# Shaping a minibinder against a PIN domain

A tyrosine sits on one helix of our target, a PIN domain-containing protein from Nostocales, offering a binder both a ring to lean on and a hydroxyl for hydrogen bonding. Nearby lie hydrophobic side chains and stretches of backbone open to pairing.

The target sequence: MTDDQVALIGAIRQEILSGIRNFEQFTRLRDYLRAFPDLELMSEDYELAAEFFNICRSKGIQGSNTDFLICAVAHRRSYSILSTDNDFQNFLVHIPIILLPVEG

The starting minibinder, 68 residues long: KKKFFKKKFKFLFKPTKDEKQEEKKNAVIEFFELAEEIIEEDEDGEDGTPIGKEANAEALQALIALLN

That tyrosine is the target's Y32. The starting binder lays a short strand, residues 10 to 14, between the target segments around A7 and L82, while its two helices cover the surface around Y32. Every structure and binding outcome here is a computer prediction, with nothing measured in the lab.

## 1. L60M

Would L60M strengthen the binder's grip on the target? Yes, predicted binding improves, and this becomes the running best.

On the binder's second helix, leucine and methionine both rest against target Y32. The longer, more flexible methionine may fit the ring better. Packing also appears along the binder's strand, so the benefit need not be local.

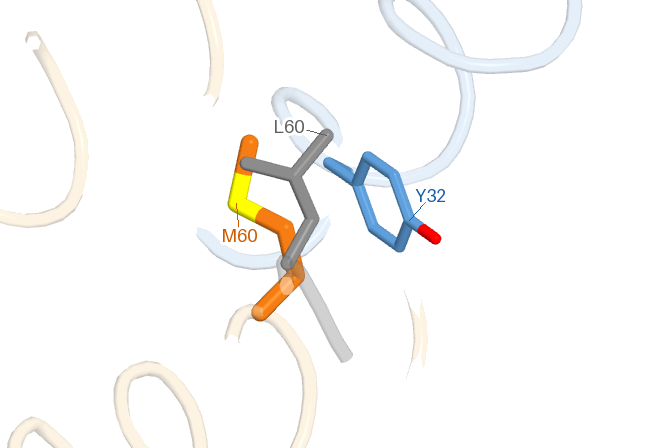
L60M beside target Y32, with the old side chain gray, the new one orange and target residues blue. Here and below, any dashes link polar atoms that lie close in one sampled model; the text counts only contacts that most of the models share.

## 2. F5W

Is F5W an upgrade over the running best? No, it is predicted to be a sideways move, so F5 stays.

This loop phenylalanine touches target T84. Tryptophan keeps that contact and also reaches target V102, but the extra surface brings no clear benefit.

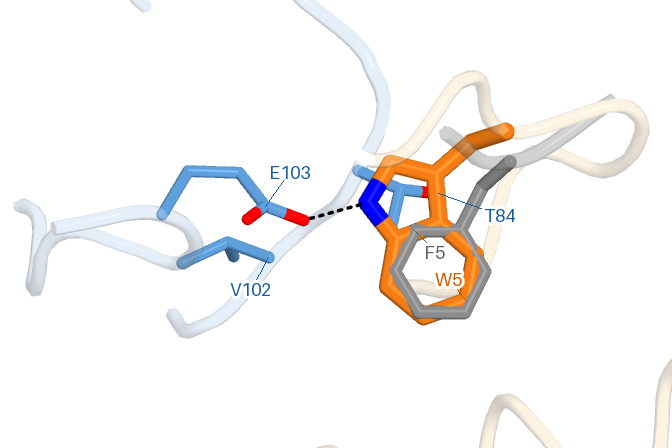
F5W with target T84, V102 and E103.

## 3. F32Q

Should the F32Q variant bind worse than the running best? Yes, it is expected to, and it is set aside.

From the first helix, F32 covers target L82 and T84, whereas glutamine only grazes T84. The binder's K7 and F9 also lose backbone hydrogen bonds to T84, suggesting that the hydrophobic ring helps seat their loop.

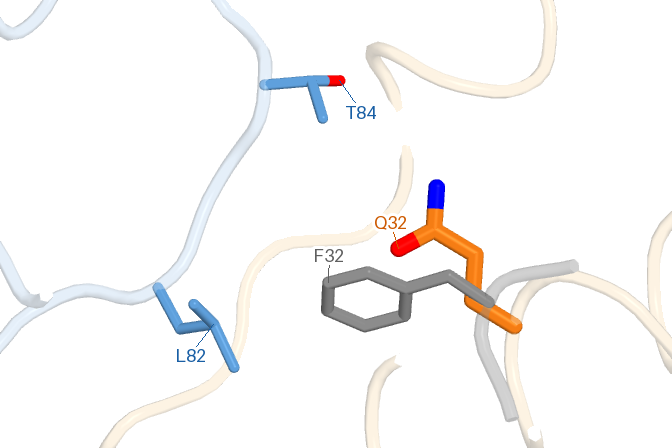
F32Q with target L82 and T84.

## 4. G48P

What does G48P do to affinity? It raises predicted affinity, and the replacement is kept.

Glycine, in the loop between the binder's helices, has no lasting contact with the target. Proline settles against target Q25. Its ring also restricts the backbone, which may steady the loop in a useful shape.

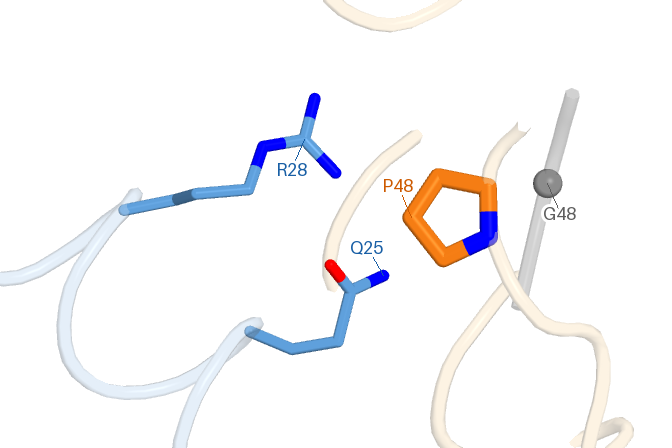
G48P with target Q25 and R28.

## 5. K3E, F31L, F32Y and N56D

How do K3E, F31L, F32Y and N56D together affect binding? Predicted binding is greatly reduced, and none is kept.

In the first helix, leucine at 31 gives up target L33, and tyrosine at 32 loses target T84. The loop replacement K3E ends a faint contact with target E103. On the second helix, D56 gains a salt bridge to target R28. The lost aromatic packing plausibly outweighs that gain, though no replacement is tested alone.

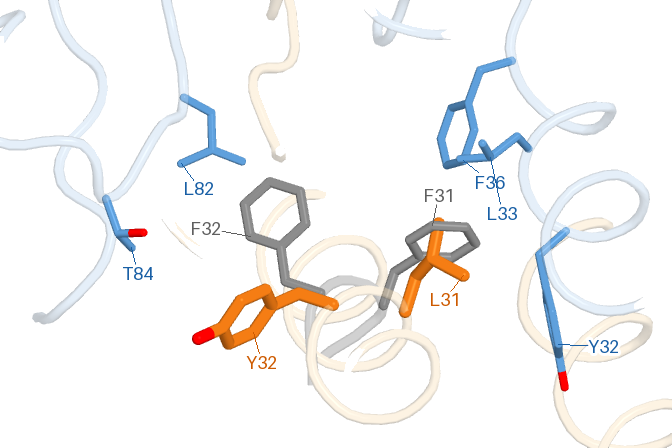
F31L and F32Y with target Y32, L33, F36, L82 and T84.

## 6. K8H, V28M, D42W and K53T

Would K8H, V28M, D42W and K53T tighten the grip? No, the modelled grip is far weaker, and the set is dropped.

The first helix's D42 hydrogen-bonds to the backbone of target R21 and N22, a job suited to a carboxylate, and tryptophan loses those bonds. T53 gives up a salt bridge to target E24, H8 leaves target D85, and M28 keeps valine's partners. Several losses may add up here.

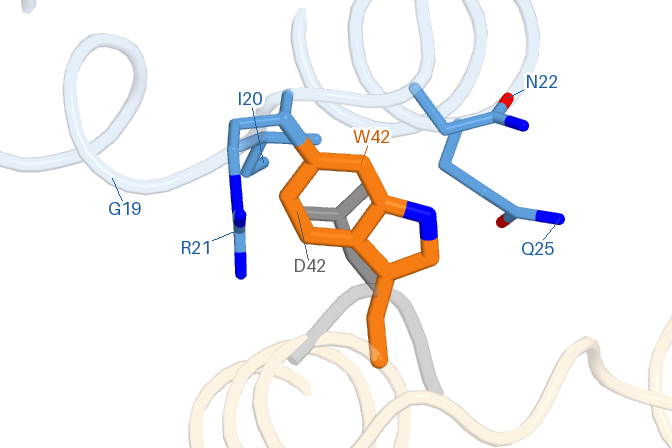
D42W with target I20, R21, N22 and Q25.

## 7. I39Y

Does I39Y improve on the running best? No, it is a predicted downgrade, so I39 stays.

This first-helix isoleucine sits against target L29. Tyrosine keeps that contact, reaches target I16, G19 and I20, and hydrogen-bonds to the I16 backbone. Meanwhile, binder L12 loses target L8. The bulky ring may shift the fit elsewhere, but the local contacts do not explain the decline.

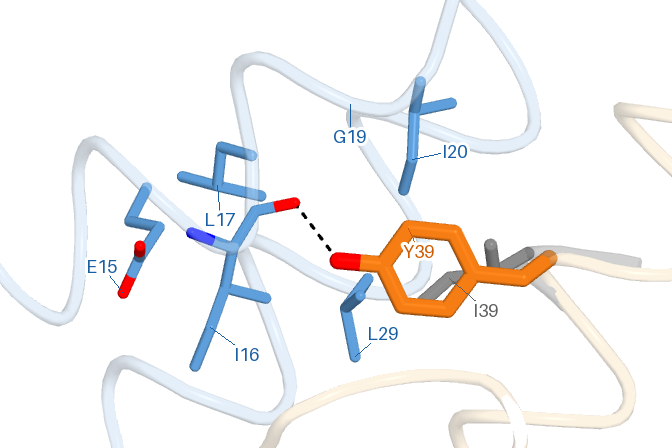
I39Y with target I16, G19, I20 and L29.

## 8. F9Y, K14P, N56F and A57D

Should we expect worse binding from F9Y, K14P, N56F and A57D? No, the variant is predicted to bind better, and all four carry forward.

Second-helix positions 56 and 57 previously only brushed target Y32. Now F56 packs against it and D57 hydrogen-bonds to it, suiting both sides of tyrosine's chemistry. Y9 preserves the loop's backbone bonds. In the strand, P14 has neither a charge nor a backbone NH, and loses the salt bridge to target D3 and pairing with target Q5. The gains around Y32 may compensate, but credit belongs to the group.

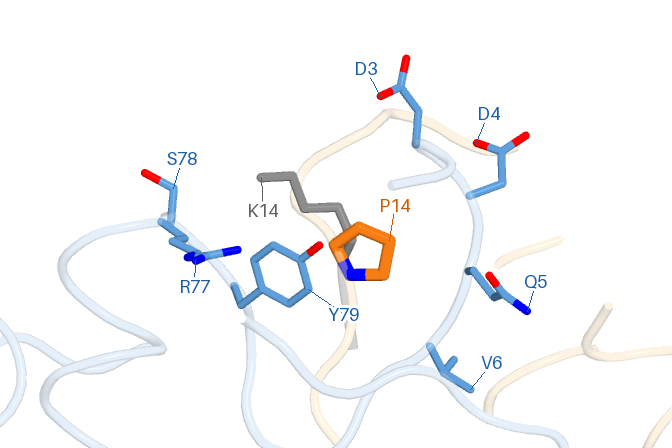
K14P with target D3, D4, Q5, S78 and Y79.

## 9. N68F

What happens to affinity with N68F? Computed affinity falls, and N68 stays.

The binder's last residue trades a hydrogen bond to target Q5 for packing against Q5 and A35. A polar side chain may suit this chain end better, and the binder's strand also loses contact with target L33 and I81.

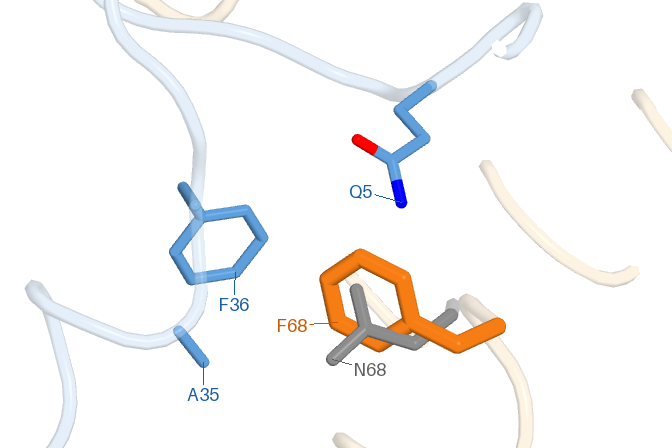
N68F with target Q5, A35 and F36.

## 10. K8I, F31R, E41L and L67F

What is the consequence of K8I, F31R, E41L and L67F? Predicted binding drops sharply, so the running best stands.

In the first helix, arginine at 31 loses target L33 and F36, hydrophobic partners ill suited to a charge. L41 forfeits glutamate's hydrogen bond to target Q25 and salt bridge to target R28. These seem likelier causes than I8, which still touches target D85, or F67, which adds target V6.

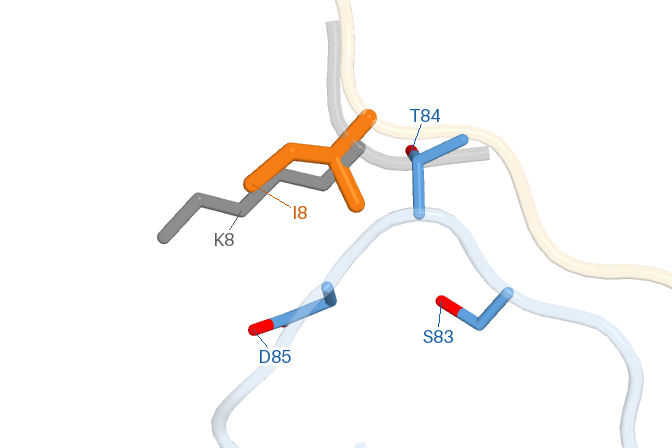
K8I with target S83, T84 and D85.

## 11. I39K

Would I39K strengthen the binder's hold? No, predicted binding stays roughly where it was, and isoleucine remains.

Lysine leaves target L29 for target I16, hydrogen-bonding to its backbone. Binder K7 simultaneously loses its bonds to the target's E15 and I16 backbone, so one lysine may simply be taking over from another.

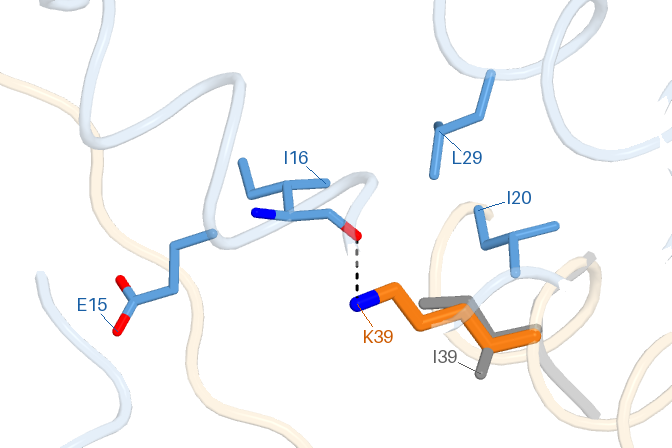
I39K with target E15, I16, I20 and L29.

## 12. K8I, F32I, E41P and M60D

Are K8I, F32I, E41P and M60D an upgrade? No, they are a large predicted downgrade and are discarded.

I32 scarcely reaches target L82 and T84. P41 loses the polar links to target Q25 and R28 and may disturb the first helix. D60 swaps packing on target Y32 for a hydrogen bond, while I8 still meets target D85. The loss at 32 echoes step 3, though the causes cannot be separated.

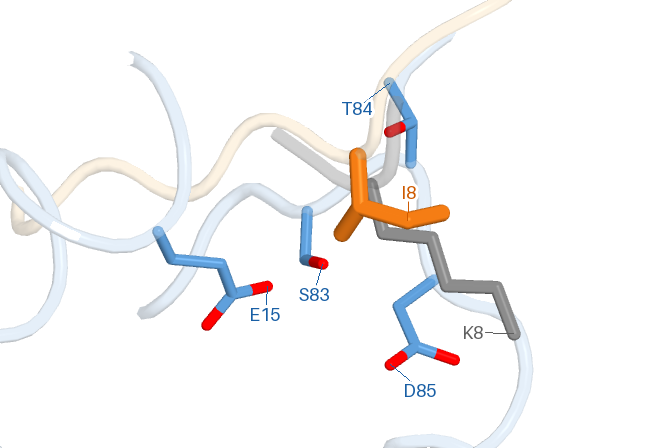
K8I with target E15, S83, T84 and D85.

## 13. K7M

Is K7M likely to bind worse than the running best? Yes, the prediction is worse, so K7 stays.

This loop lysine hydrogen-bonds to the backbone of target E15, I16 and S18. Methionine retains the packing on I16 and the main-chain bond to target T84, but has no amino group to donate. That missing tip probably accounts for the decline.

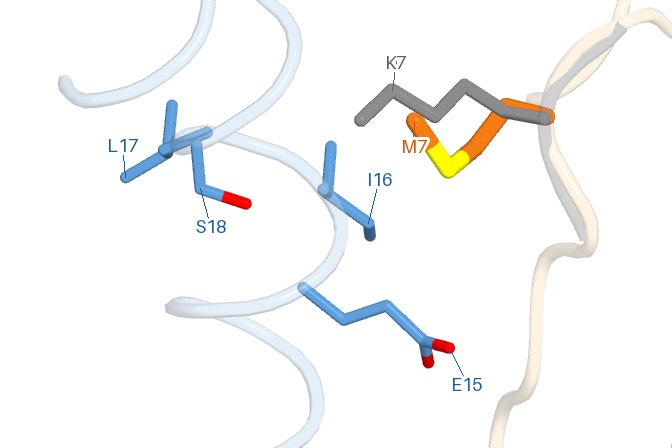
K7M with target E15, I16, L17 and S18.

## 14. Q61A

What does Q61A do to affinity? It lowers predicted affinity and is not kept.

On the second helix, glutamine only skims target Y32, and alanine makes no persistent contact. So small a change in contacts does not explain the result.

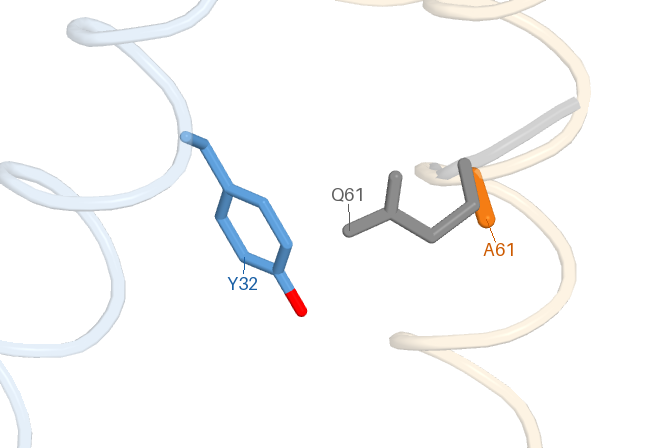
Q61A with target Y32.

## 15. K7L, K8E, P15E and K53I

How does binding respond to K7L, K8E, P15E and K53I? It is predicted to be much weaker, and all four are dropped.

L7 loses lysine's hydrogen bonds. E8 leaves target D85, perhaps through charge repulsion, and bonds to target T84. Glutamate at binder position 15 gains backbone pairing with target S78, while position 53 stays marginal. Disruption of the loop before the strand is a plausible cause.

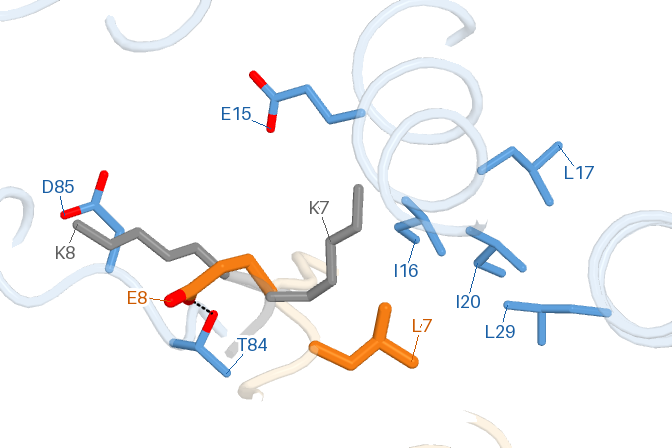
K7L and K8E with target E15, I16, T84 and D85.

## 16. K8H, L12K, D42H and P48K

Would K8H, L12K, D42H and P48K give a firmer grip? No, predicted binding is far weaker, and the running best is unchanged.

The variant cannot be placed reliably on the target, so its contacts are unknown. Beforehand, the strand's L12 lies against target I12 and I81, where a charge would probably be costly. The set also replaces K8, the hydrogen-bonding D42 and the proline gained in step 4.

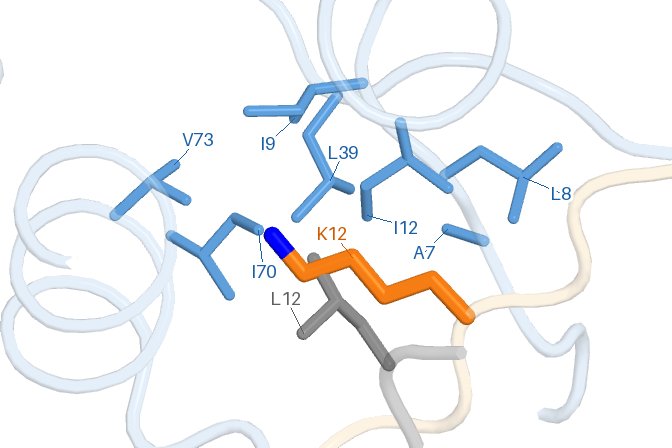
L12K laid onto the earlier design's pose, with target A7, L8, I12, L39 and I70.

## 17. K1Q, F11M, P15Q and D47E

Do K1Q, F11M, P15Q and D47E improve on the running best? Yes, they are a predicted upgrade, and all are kept.

Just past the strand, Q15 supplies the backbone NH that proline lacks and pairs with target S78. In the loop between the helices, E47 reaches target N22 with a new hydrogen bond, despite nearing the like-charged target E24. M11 loses target L33 but keeps its other packing and strand pairing, and Q1 only grazes target E103. The new hydrogen bonds may explain the gain, though no replacement is isolated.

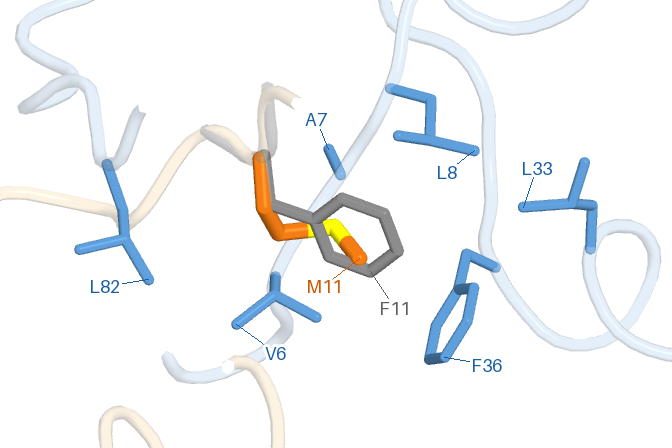
F11M with target V6, L8, L33, F36 and L82.

## What this target wants

The best design overall comes from step 17 and is predicted to bind far better than the start, with a confidently modelled interface. It carries K1Q, F9Y, F11M, K14P, P15Q, D47E, G48P, N56F, A57D and L60M.

Its sequence: QKKFFKKKYKMLFPQTKDEKQEEKKNAVIEFFELAEEIIEEDEDGEEPTPIGKEAFDEAMQALIALLN

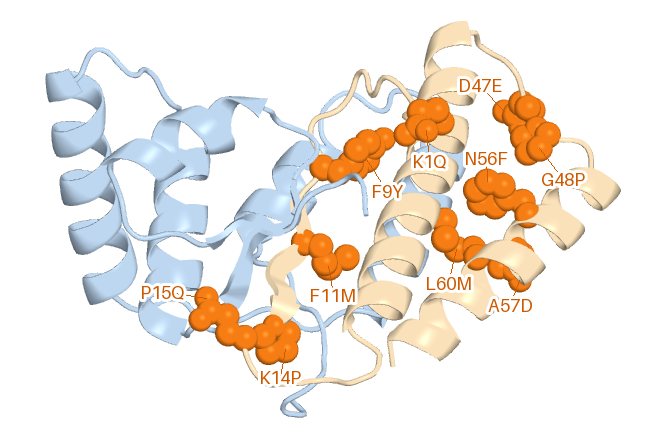
The final complex, with the target pale blue, the binder pale orange and side chains that differ from the start as orange spheres.

The predictions favor a binder strand that pairs with the backbone of target A7, S80 and L82, with hydrophobic side chains at 11 to 13. Ahead of it, they favor lysine at 7 to bond to the backbone around target I16. On the first helix, the preferred designs keep phenylalanine at 31 for target L33 and F36, and at 32 for target L82 and T84. They also keep acidic residues at 41 and 42, facing target R28 and the R21 and N22 backbone.

Proline at 48 and methionine at 60 each improve predicted binding alone, while F56 and D57, which join M60 around target Y32, have support only as part of a group.

The predictions argue against glutamine at 32, tyrosine at 39, methionine at 7, alanine at 61 and phenylalanine at 68. With less certainty, since these come in combinations, they also discourage replacing K8 or putting a charge at 12 or 31. Added contacts alone are a poor guide, so check what each replacement costs the rest of the interface.